Target, a bacterial carboxymuconolactone decarboxylase-like domain-containing protein: MSEIPKRYTQFKEDYPEVIAAYEALGNAVHSAGPLDDKTRALIKLAISTGARLEGAVHSHARKALKTGVTKEEIQQVAILALPTIGLPSMMAAFSWIDDVLKD

Starting nanobody: QVQLQESGGGLEQAGDSLRLSCAASGLTLKNYGVGWFRQAPGKEREFVAYINPSGDNTYYTNSVKGRFTISRDNAKNTVYLQMNSLKPEDTAVYYCAREAPDFDGDEEEEYHYWGQGTQVTVSS

Co-folded model of the target and the binder:
Amino acid sequence: MSEIPKRYTQFKEDYPEVIAAYEALGNAVHSAGPLDDKTRALIKLAISTGARLEGAVHSHARKALKTGVTKEEIQQVAILALPTIGLPSMMAAFSWIDDVLKD
Amino acid sequence: QVQLQESGGGLEQAGDSLRLSCAASGLTLKNYGVGWFRQAPGKEREFVAYINPSGDNTYYTNSVKGRFTISRDNAKNTVYLQMNSLKPEDTAVYYCAREAPDFDGDEEEEYHYWGQGTQVTVSS
């Protein structure tokens, strides 16, 4: 049992219709095309890197590892963002990926 | 109604085999990872096995490696746990769970949909 409710869980309890719609959107997007789970995971990691969302980067790096992609492939996702988002932003994402790879 | 339903539990002898099923209704398992978990009396729920969406990657807790096999049949919207060489320590309520979609938050639960569980009891 969780000792402290997560922010998402509390929001879901307070706004169940909003979360239901968000989950339905997620399910629809997830199934909208033919991409396999490895490709989807790396793309979601890249989007999170570009959006500079630390929690999302942690989450998607963990999910990518479960698809069988390598640590080097995960690191390259952040590196590929460098020309677009700049060195400070890329290094931040790289450090967030490193948080997951050290676990 | 959205439901995951485990079935196939029962009373078995050590060394026997048992196959659990996890069938979904109102919810697709295709394109999502599925995990099996178990909870023995007085203990915390623990991870048993995981299968990725395509079925080509599986992971097992150490105590069941070589004895348990997770598989999926997407046409039947069902995931299975084949449990061979059962031991008394495998006694537990077994739960299946489907992964959440790829949401963007560290704070989100990894599994959003859970079954009610099926009892497996292994006597020596």
């Amino acid at each position: 049992m969780s000792e402290i409710p997560k922010r998402y869980t509390q929001f879901k309890e307070d706004y169940p219709e909003v979360i239901a719609a968000y989950e339905a959107l997620g399910n629809a997007v997830h199934s909208a095309g033919p991409l396999d789970d490895k490709t989807r995971a790396l793309i979601k990691l890249a989007i999170s890197t570009g959006a500079r969302l630390e929690g999302a980067v942690h989450s998607h790096a963990r999910k990518a590892l479960k698809t069988g992609v390598t640590k080097e492939e995960i690191q390259q996702v952040a590196i590929l963002a460098l020309p677009t988002i700049g060195l400070p932003s890329m290094m931040a994402a790289f450090s967030w990926i490193d948080d997951v790879l050290k676990d | 109604q959205v439901q995951l339903q485990e079935s196939g539990g029962g009373l078995e002898q050590a060394g026997d085999s048992l196959r659990l099923s996890c069938a979904a209704s109102g919810l697709t398992l295709k394109n999502y990872g599925v995990g099996w978990f178990r909870q023995a009396p007085g203990k915390e729920r623990e991870f048993v096995a995981y299968i990725n969406p395509s079925g080509d990657n599986t992971y097992y807790t150490n105590s069941v490696k070589g004895r348990f096999t997770i598989s999926r049949d997407n046409a039947k919207n069902t995931v299975y746990l084949q449990m061979n060489s059962l031991k008394p320590e495998d006694t537990a309520v077994y739960y299946c769970a489907r992964e959440a979609p790829d949401f963007d938050g560290d704070e989100e639960e990894e599994y959003h949909y859970w079954g009610q569980g099926t009892q497996v009891t292994v006597s020596s």

The site is mostly helical and includes basic target residues (K44, R62, K63, K66), aromatic ones (Y8, Y22, H30) and an N-terminal loop (I4 to K6). Numbering is sequential along each chain; mutated positions are the binder's, and their contact partners are the target's. All structures and binding changes come from computational prediction, not measurement.

## Step 1: position 104

The mutation is D to W at position 104 in CDR3, where the aspartate hydrogen-bonds to H60 and the A56 backbone. The predicted grip on the target tightens, making this the running best. W104 lies against L53, suggesting that a large hydrophobic ring suits this spot.

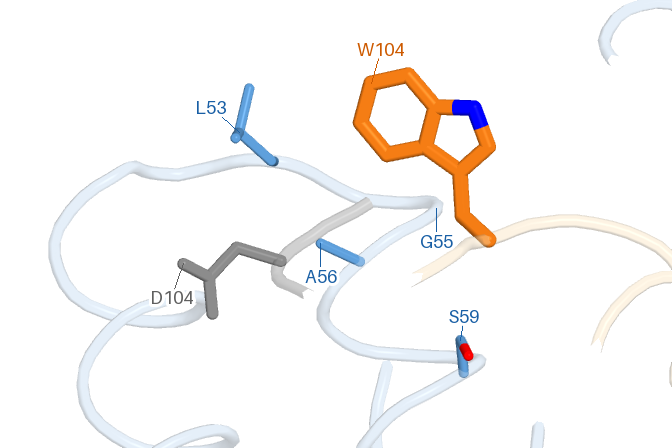
D to W at position 104 near target L53 and A56, old binder overlaid on the new pose, with the old side chain gray, the new orange and target residues blue. Only one of the repeated predictions is pictured each time, with dashes for its possible hydrogen bonds; the text goes by what most predictions agree on, which may be fewer bonds.

## Step 2: positions 31, 52, 59, 101

The mutations are N to F at position 31, N to S at 52, Y to F at 59 and P to E at 101. Beforehand, their contacts include H30 and R40 (position 31), D37 faintly (52), L65 and K66 (59), and G26 and H30 (101). Predicted binding is stronger, and all four carry forward. F31 rests on H30 and S31, while E101 forms a salt bridge with K44. Either could help, but neither is isolated.

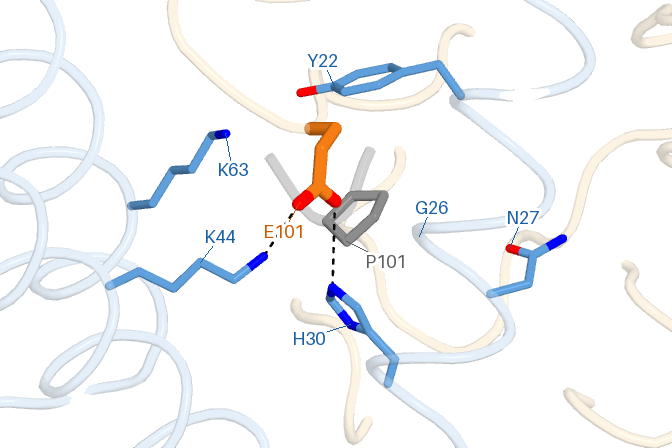
P to E at position 101, with target Y22, K44 and K63.

## Step 3: positions 32, 53, 59, 102

This step changes Y to G at position 32, P to N at 53, F to Y at 59 and D to N at 102. The old residues contact H30, D37, K66 and H60, respectively. The modelled complex shows greatly impaired binding, and the set is dropped. G32 loses contact and N102 only grazes H60. Removing a ring, or a negative charge near basic residues, may be responsible.

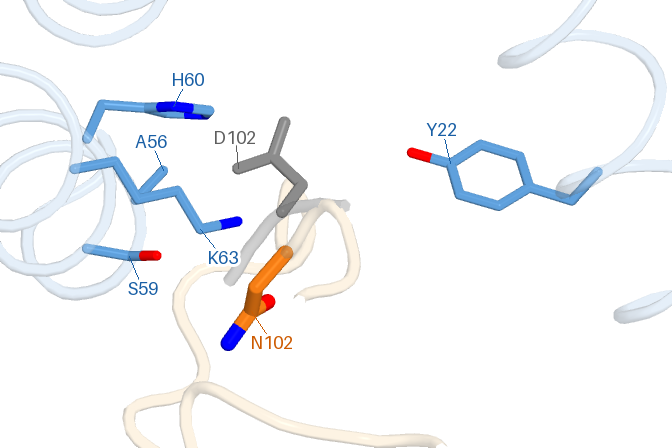
D to N at position 102, with target H60 and K63.

## Step 4: positions 54, 59, 101, 111

The mutations are S to A at position 54, F to Y at 59, E to L at 101 and Y to G at 111. S54 hydrogen-bonds to D37, F59 touches K66, E101 pairs with K44, and Y111 skims K66. The variant is predicted to be on par with the running best, which stays. L101 lies against Y22 and G26, perhaps offsetting the lost salt bridge.

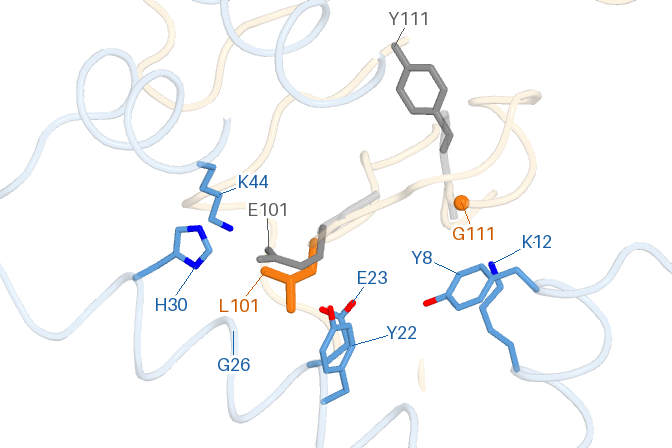
E to L at position 101 and Y to G at 111, with target Y8, Y22 and G26.

## Step 5: positions 33, 57, 108

Here G becomes A at position 33, N becomes Y at 57, and E becomes R at 108. G33 has no steady partner, N57 hydrogen-bonds to the T67 backbone, and E108 brushes K6. The computed grip tightens, and all three are kept. A33 meets K66 and Y57 covers T67 and G68, plausibly improving packing; R108 makes no stable contact here.

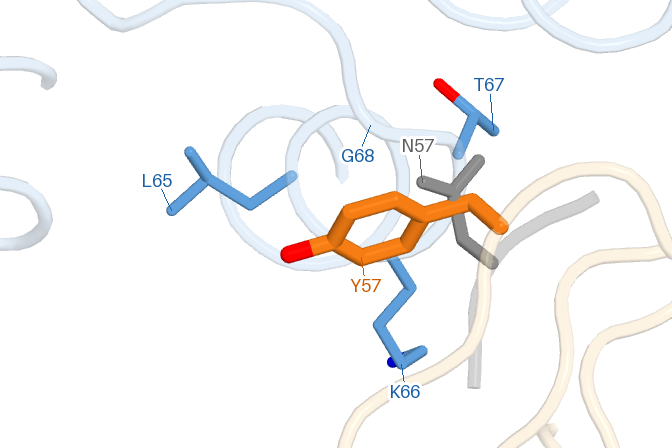
N to Y at position 57, with target T67 and G68.

## Step 6: position 32

The mutation is Y to K at position 32 in CDR1, replacing a ring that rests on H30. Predicted binding is about the same, so the running best stands. K32 hardly reaches H30 or K63, suggesting the ring is dispensable here.

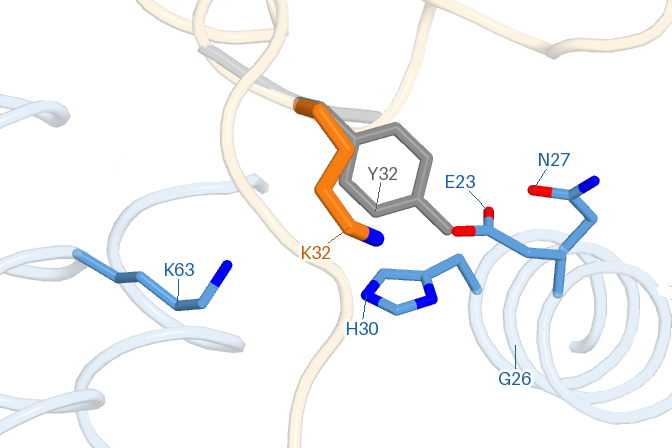
Y to K at position 32, with target H30 and K63.

## Step 7: positions 31, 33, 101, 104

This step changes F to G at position 31, A to G at 33, E to G at 101 and W to P at 104. Their partners include H30, K66, Y22 and Y8, respectively. The complex shows severely impaired predicted binding, and none is retained. All four lose most or all of their packing, and three added glycines may also loosen the loops.

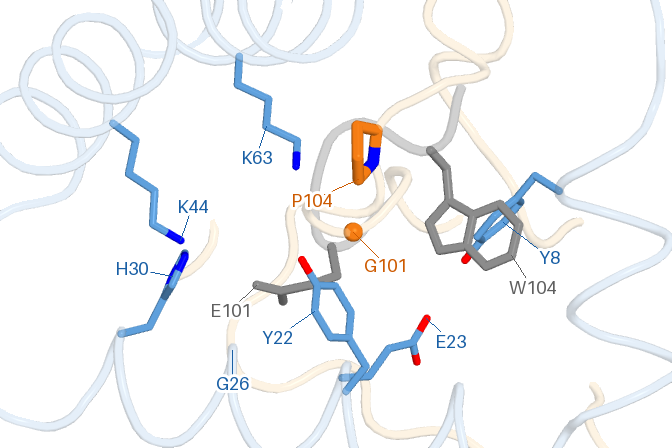
W to P at position 104 and E to G at 101, with target Y8 and Y22.

## Step 8: positions 32, 112

Y to K at position 32 now accompanies H to A at 112; the old rings touch H30 and Y8, respectively. This is predicted to be a better binder and becomes the running best. Both new residues make little contact, but binder A100 gains Y8 and binder F103 bonds to the S59 backbone. Since K32 alone changes little, A112 or the pairing probably helps, perhaps by letting CDR3 settle.

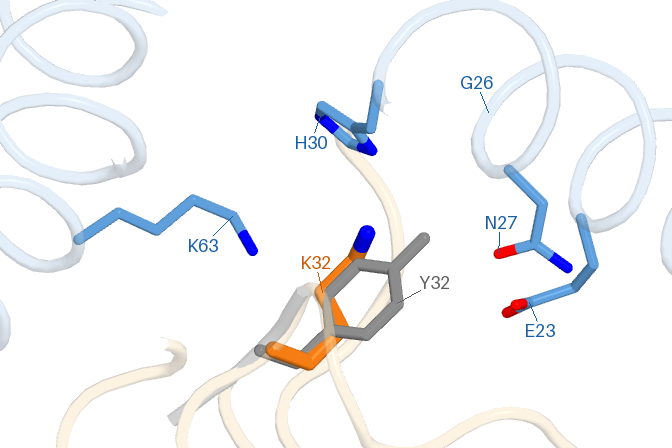
Y to K at position 32, with target N27, H30 and K63.

## Step 9: positions 28, 100, 101, 113

The mutations are T to H at position 28, A to I at 100, E to V at 101 and Y to K at 113. The old residues engage N27 (28), Y8 and K63 (100), Y22 (101), and K12 and E23 (113). The predicted grip loosens sharply, and the variant is discarded. No reliable pose emerges, so contacts cannot explain the loss.

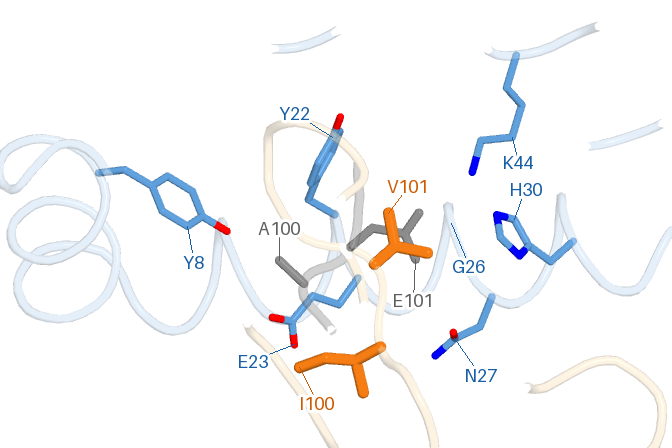
E to V at position 101 and A to I at 100, with target Y8 and Y22.

## Step 10: position 105

The mutation is G to S at position 105, whose backbone hydrogen-bonds to G55 and R62. Modelled binding is weaker, so glycine stays. S105 loses both bonds, suggesting that this close approach needs glycine's size or flexibility.

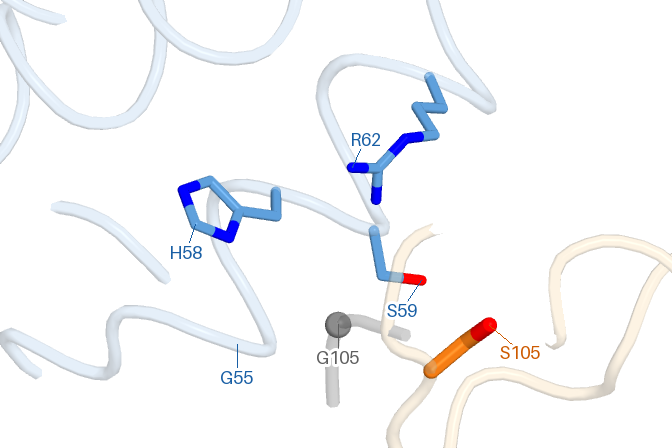
G to S at position 105, with target G55 and R62.

## Step 11: positions 33, 99, 102, 103

This step changes A to W at position 33, E to Y at 99, D to W at 102 and F to Y at 103. A33 touches K66, E99 pairs with K63 and K66, D102 pairs with K44, and F103 rests on Y8. Predicted binding is heavily impaired, and the running best holds. The pose is uncertain, though added bulk and two lost acids are plausible causes.

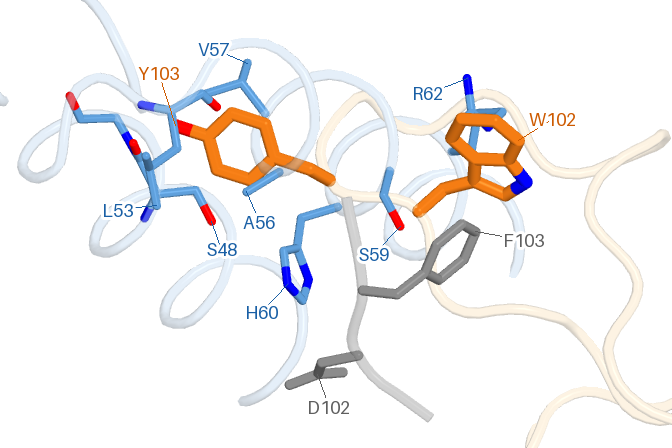
D to W at position 102 and F to Y at 103, overlaid on the earlier design's pose, with target S59 and H60.

## Step 12: positions 54, 99, 101

The mutations are S to A at position 54, E to S at 99 and E to W at 101, whose old partners are D37, K63 with K66, and Y22, respectively. The variant is expected to be a far poorer binder and is set aside. It has no dependable pose. A54 is tolerated in step 4, so suspicion falls on the other two.

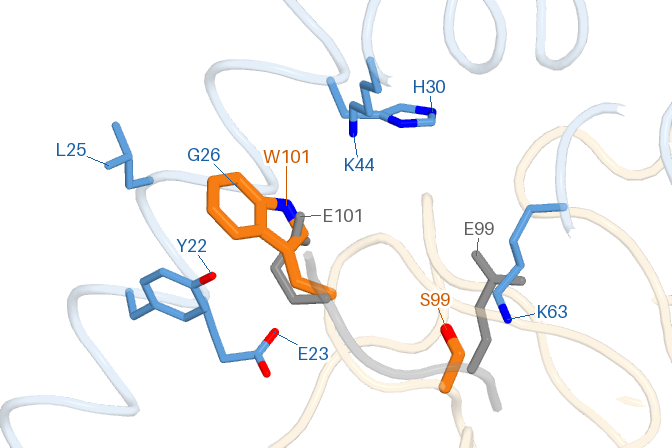
E to W at position 101 and E to S at 99, with target Y22 and K63.

## Step 13: positions 50, 112

Y becomes W at position 50, which contacts K66, and A becomes M at 112, which grazes Y8 and K12. The modelled grip loosens, and neither is kept. W50 still meets K66 and M112 reaches K12, but binder A33 loses K66. Either larger side chain may crowd the fit.

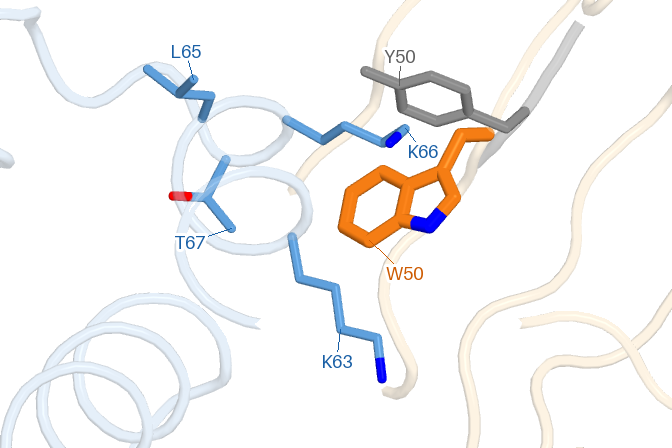
Y to W at position 50, with target K66.

## Step 14: positions 99, 108

The mutations are E to Y at position 99 and R to Q at 108. E99 pairs with K63 and K66, while R108 now hydrogen-bonds to the I4 and P5 backbone. Predicted binding is much weaker, and both are dropped. Y99 touches both lysines without salt bridges, and Q108 disengages; both losses may contribute.

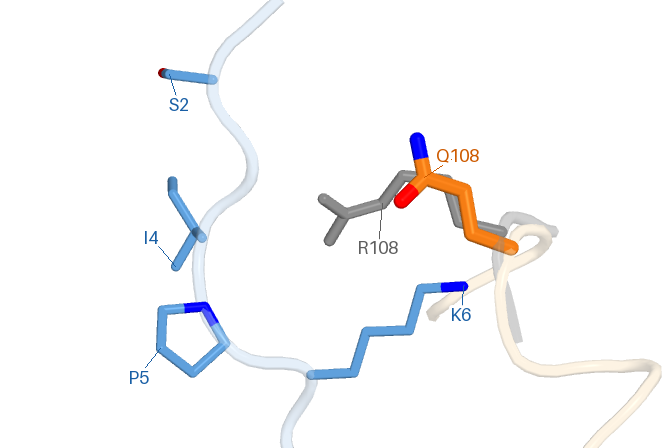
R to Q at position 108, with target I4, P5 and K6.

## Step 15: position 108

The mutation is R to E at position 108, replacing the arginine that holds the target's N-terminal loop. The complex shows impaired computed binding, so arginine remains. E108 only brushes P5, probably because glutamate is shorter and cannot donate hydrogen bonds to backbone carbonyls.

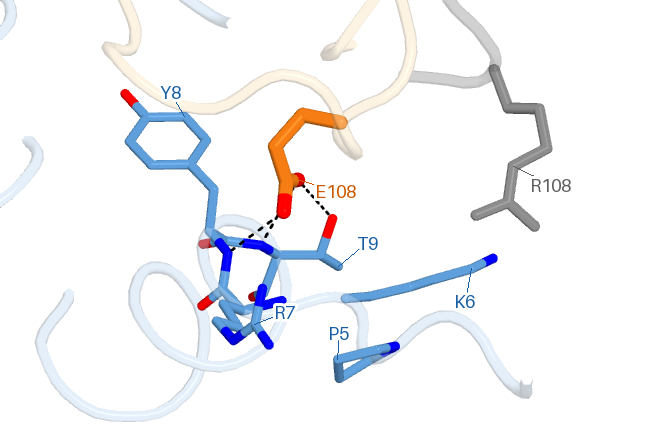
R to E at position 108, old binder overlaid on the new pose, with target P5 and K6.

## Step 16: position 107

The mutation is E to T at position 107, which lies against R62. The variant is predicted to roughly match the running best and is not adopted. T107 reaches R62 through its backbone, suggesting the charge is unnecessary.

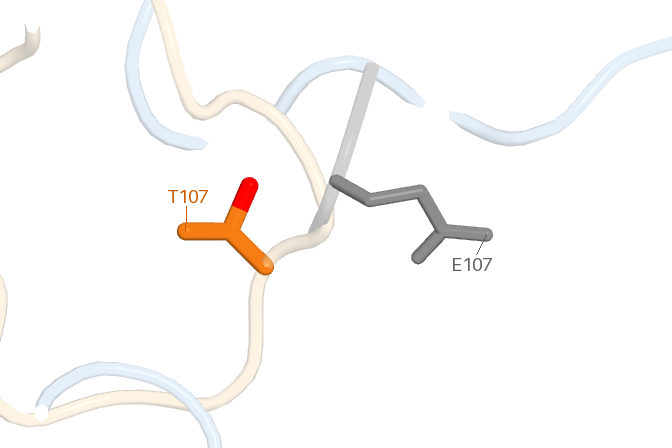
E to T at position 107, old binder overlaid on the new pose, with no target residue close enough to draw.

## Final design and target preferences

The best design comes from step 8 and retains the mutations of steps 1, 2 and 5. It has a confidently modelled interface and far stronger predicted binding than the start.

Final sequence: QVQLQESGGGLEQAGDSLRLSCAASGLTLKFKAVGWFRQAPGKEREFVAYISPSGDYTFYTNSVKGRFTISRDNAKNTVYLQMNSLKPEDTAVYYCAREAEDFWGDEREEYAYWGQGTQVTVSS

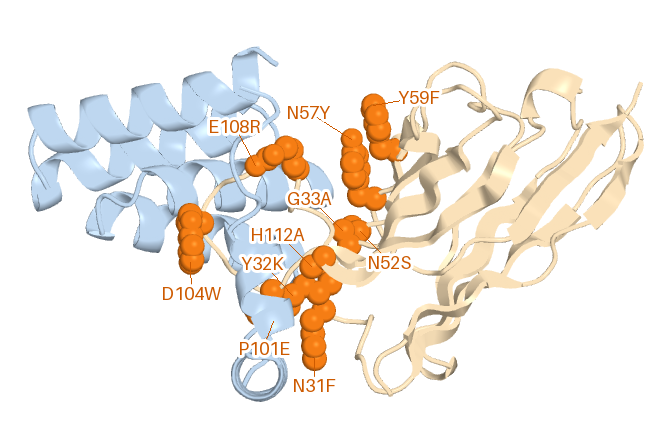
The final complex, target pale blue and binder pale orange, with side chains that differ from the start as orange spheres.

The predictions favor a CDR3 with a large hydrophobic ring at position 104, glycine at 105 against target G55, and arginine at 108 for the target's N-terminal loop. With evidence only from combined mutations, they also favor acids at 99 and 102 facing target K63, K66 and K44, aromatics at 31 and 57 over target H30 and T67, and alanine at 33 and 112. Binder positions 32 and 107 appear more tolerant. The predictions argue against removing those acids, stripping packing side chains to glycine, or adding bulk around target K66.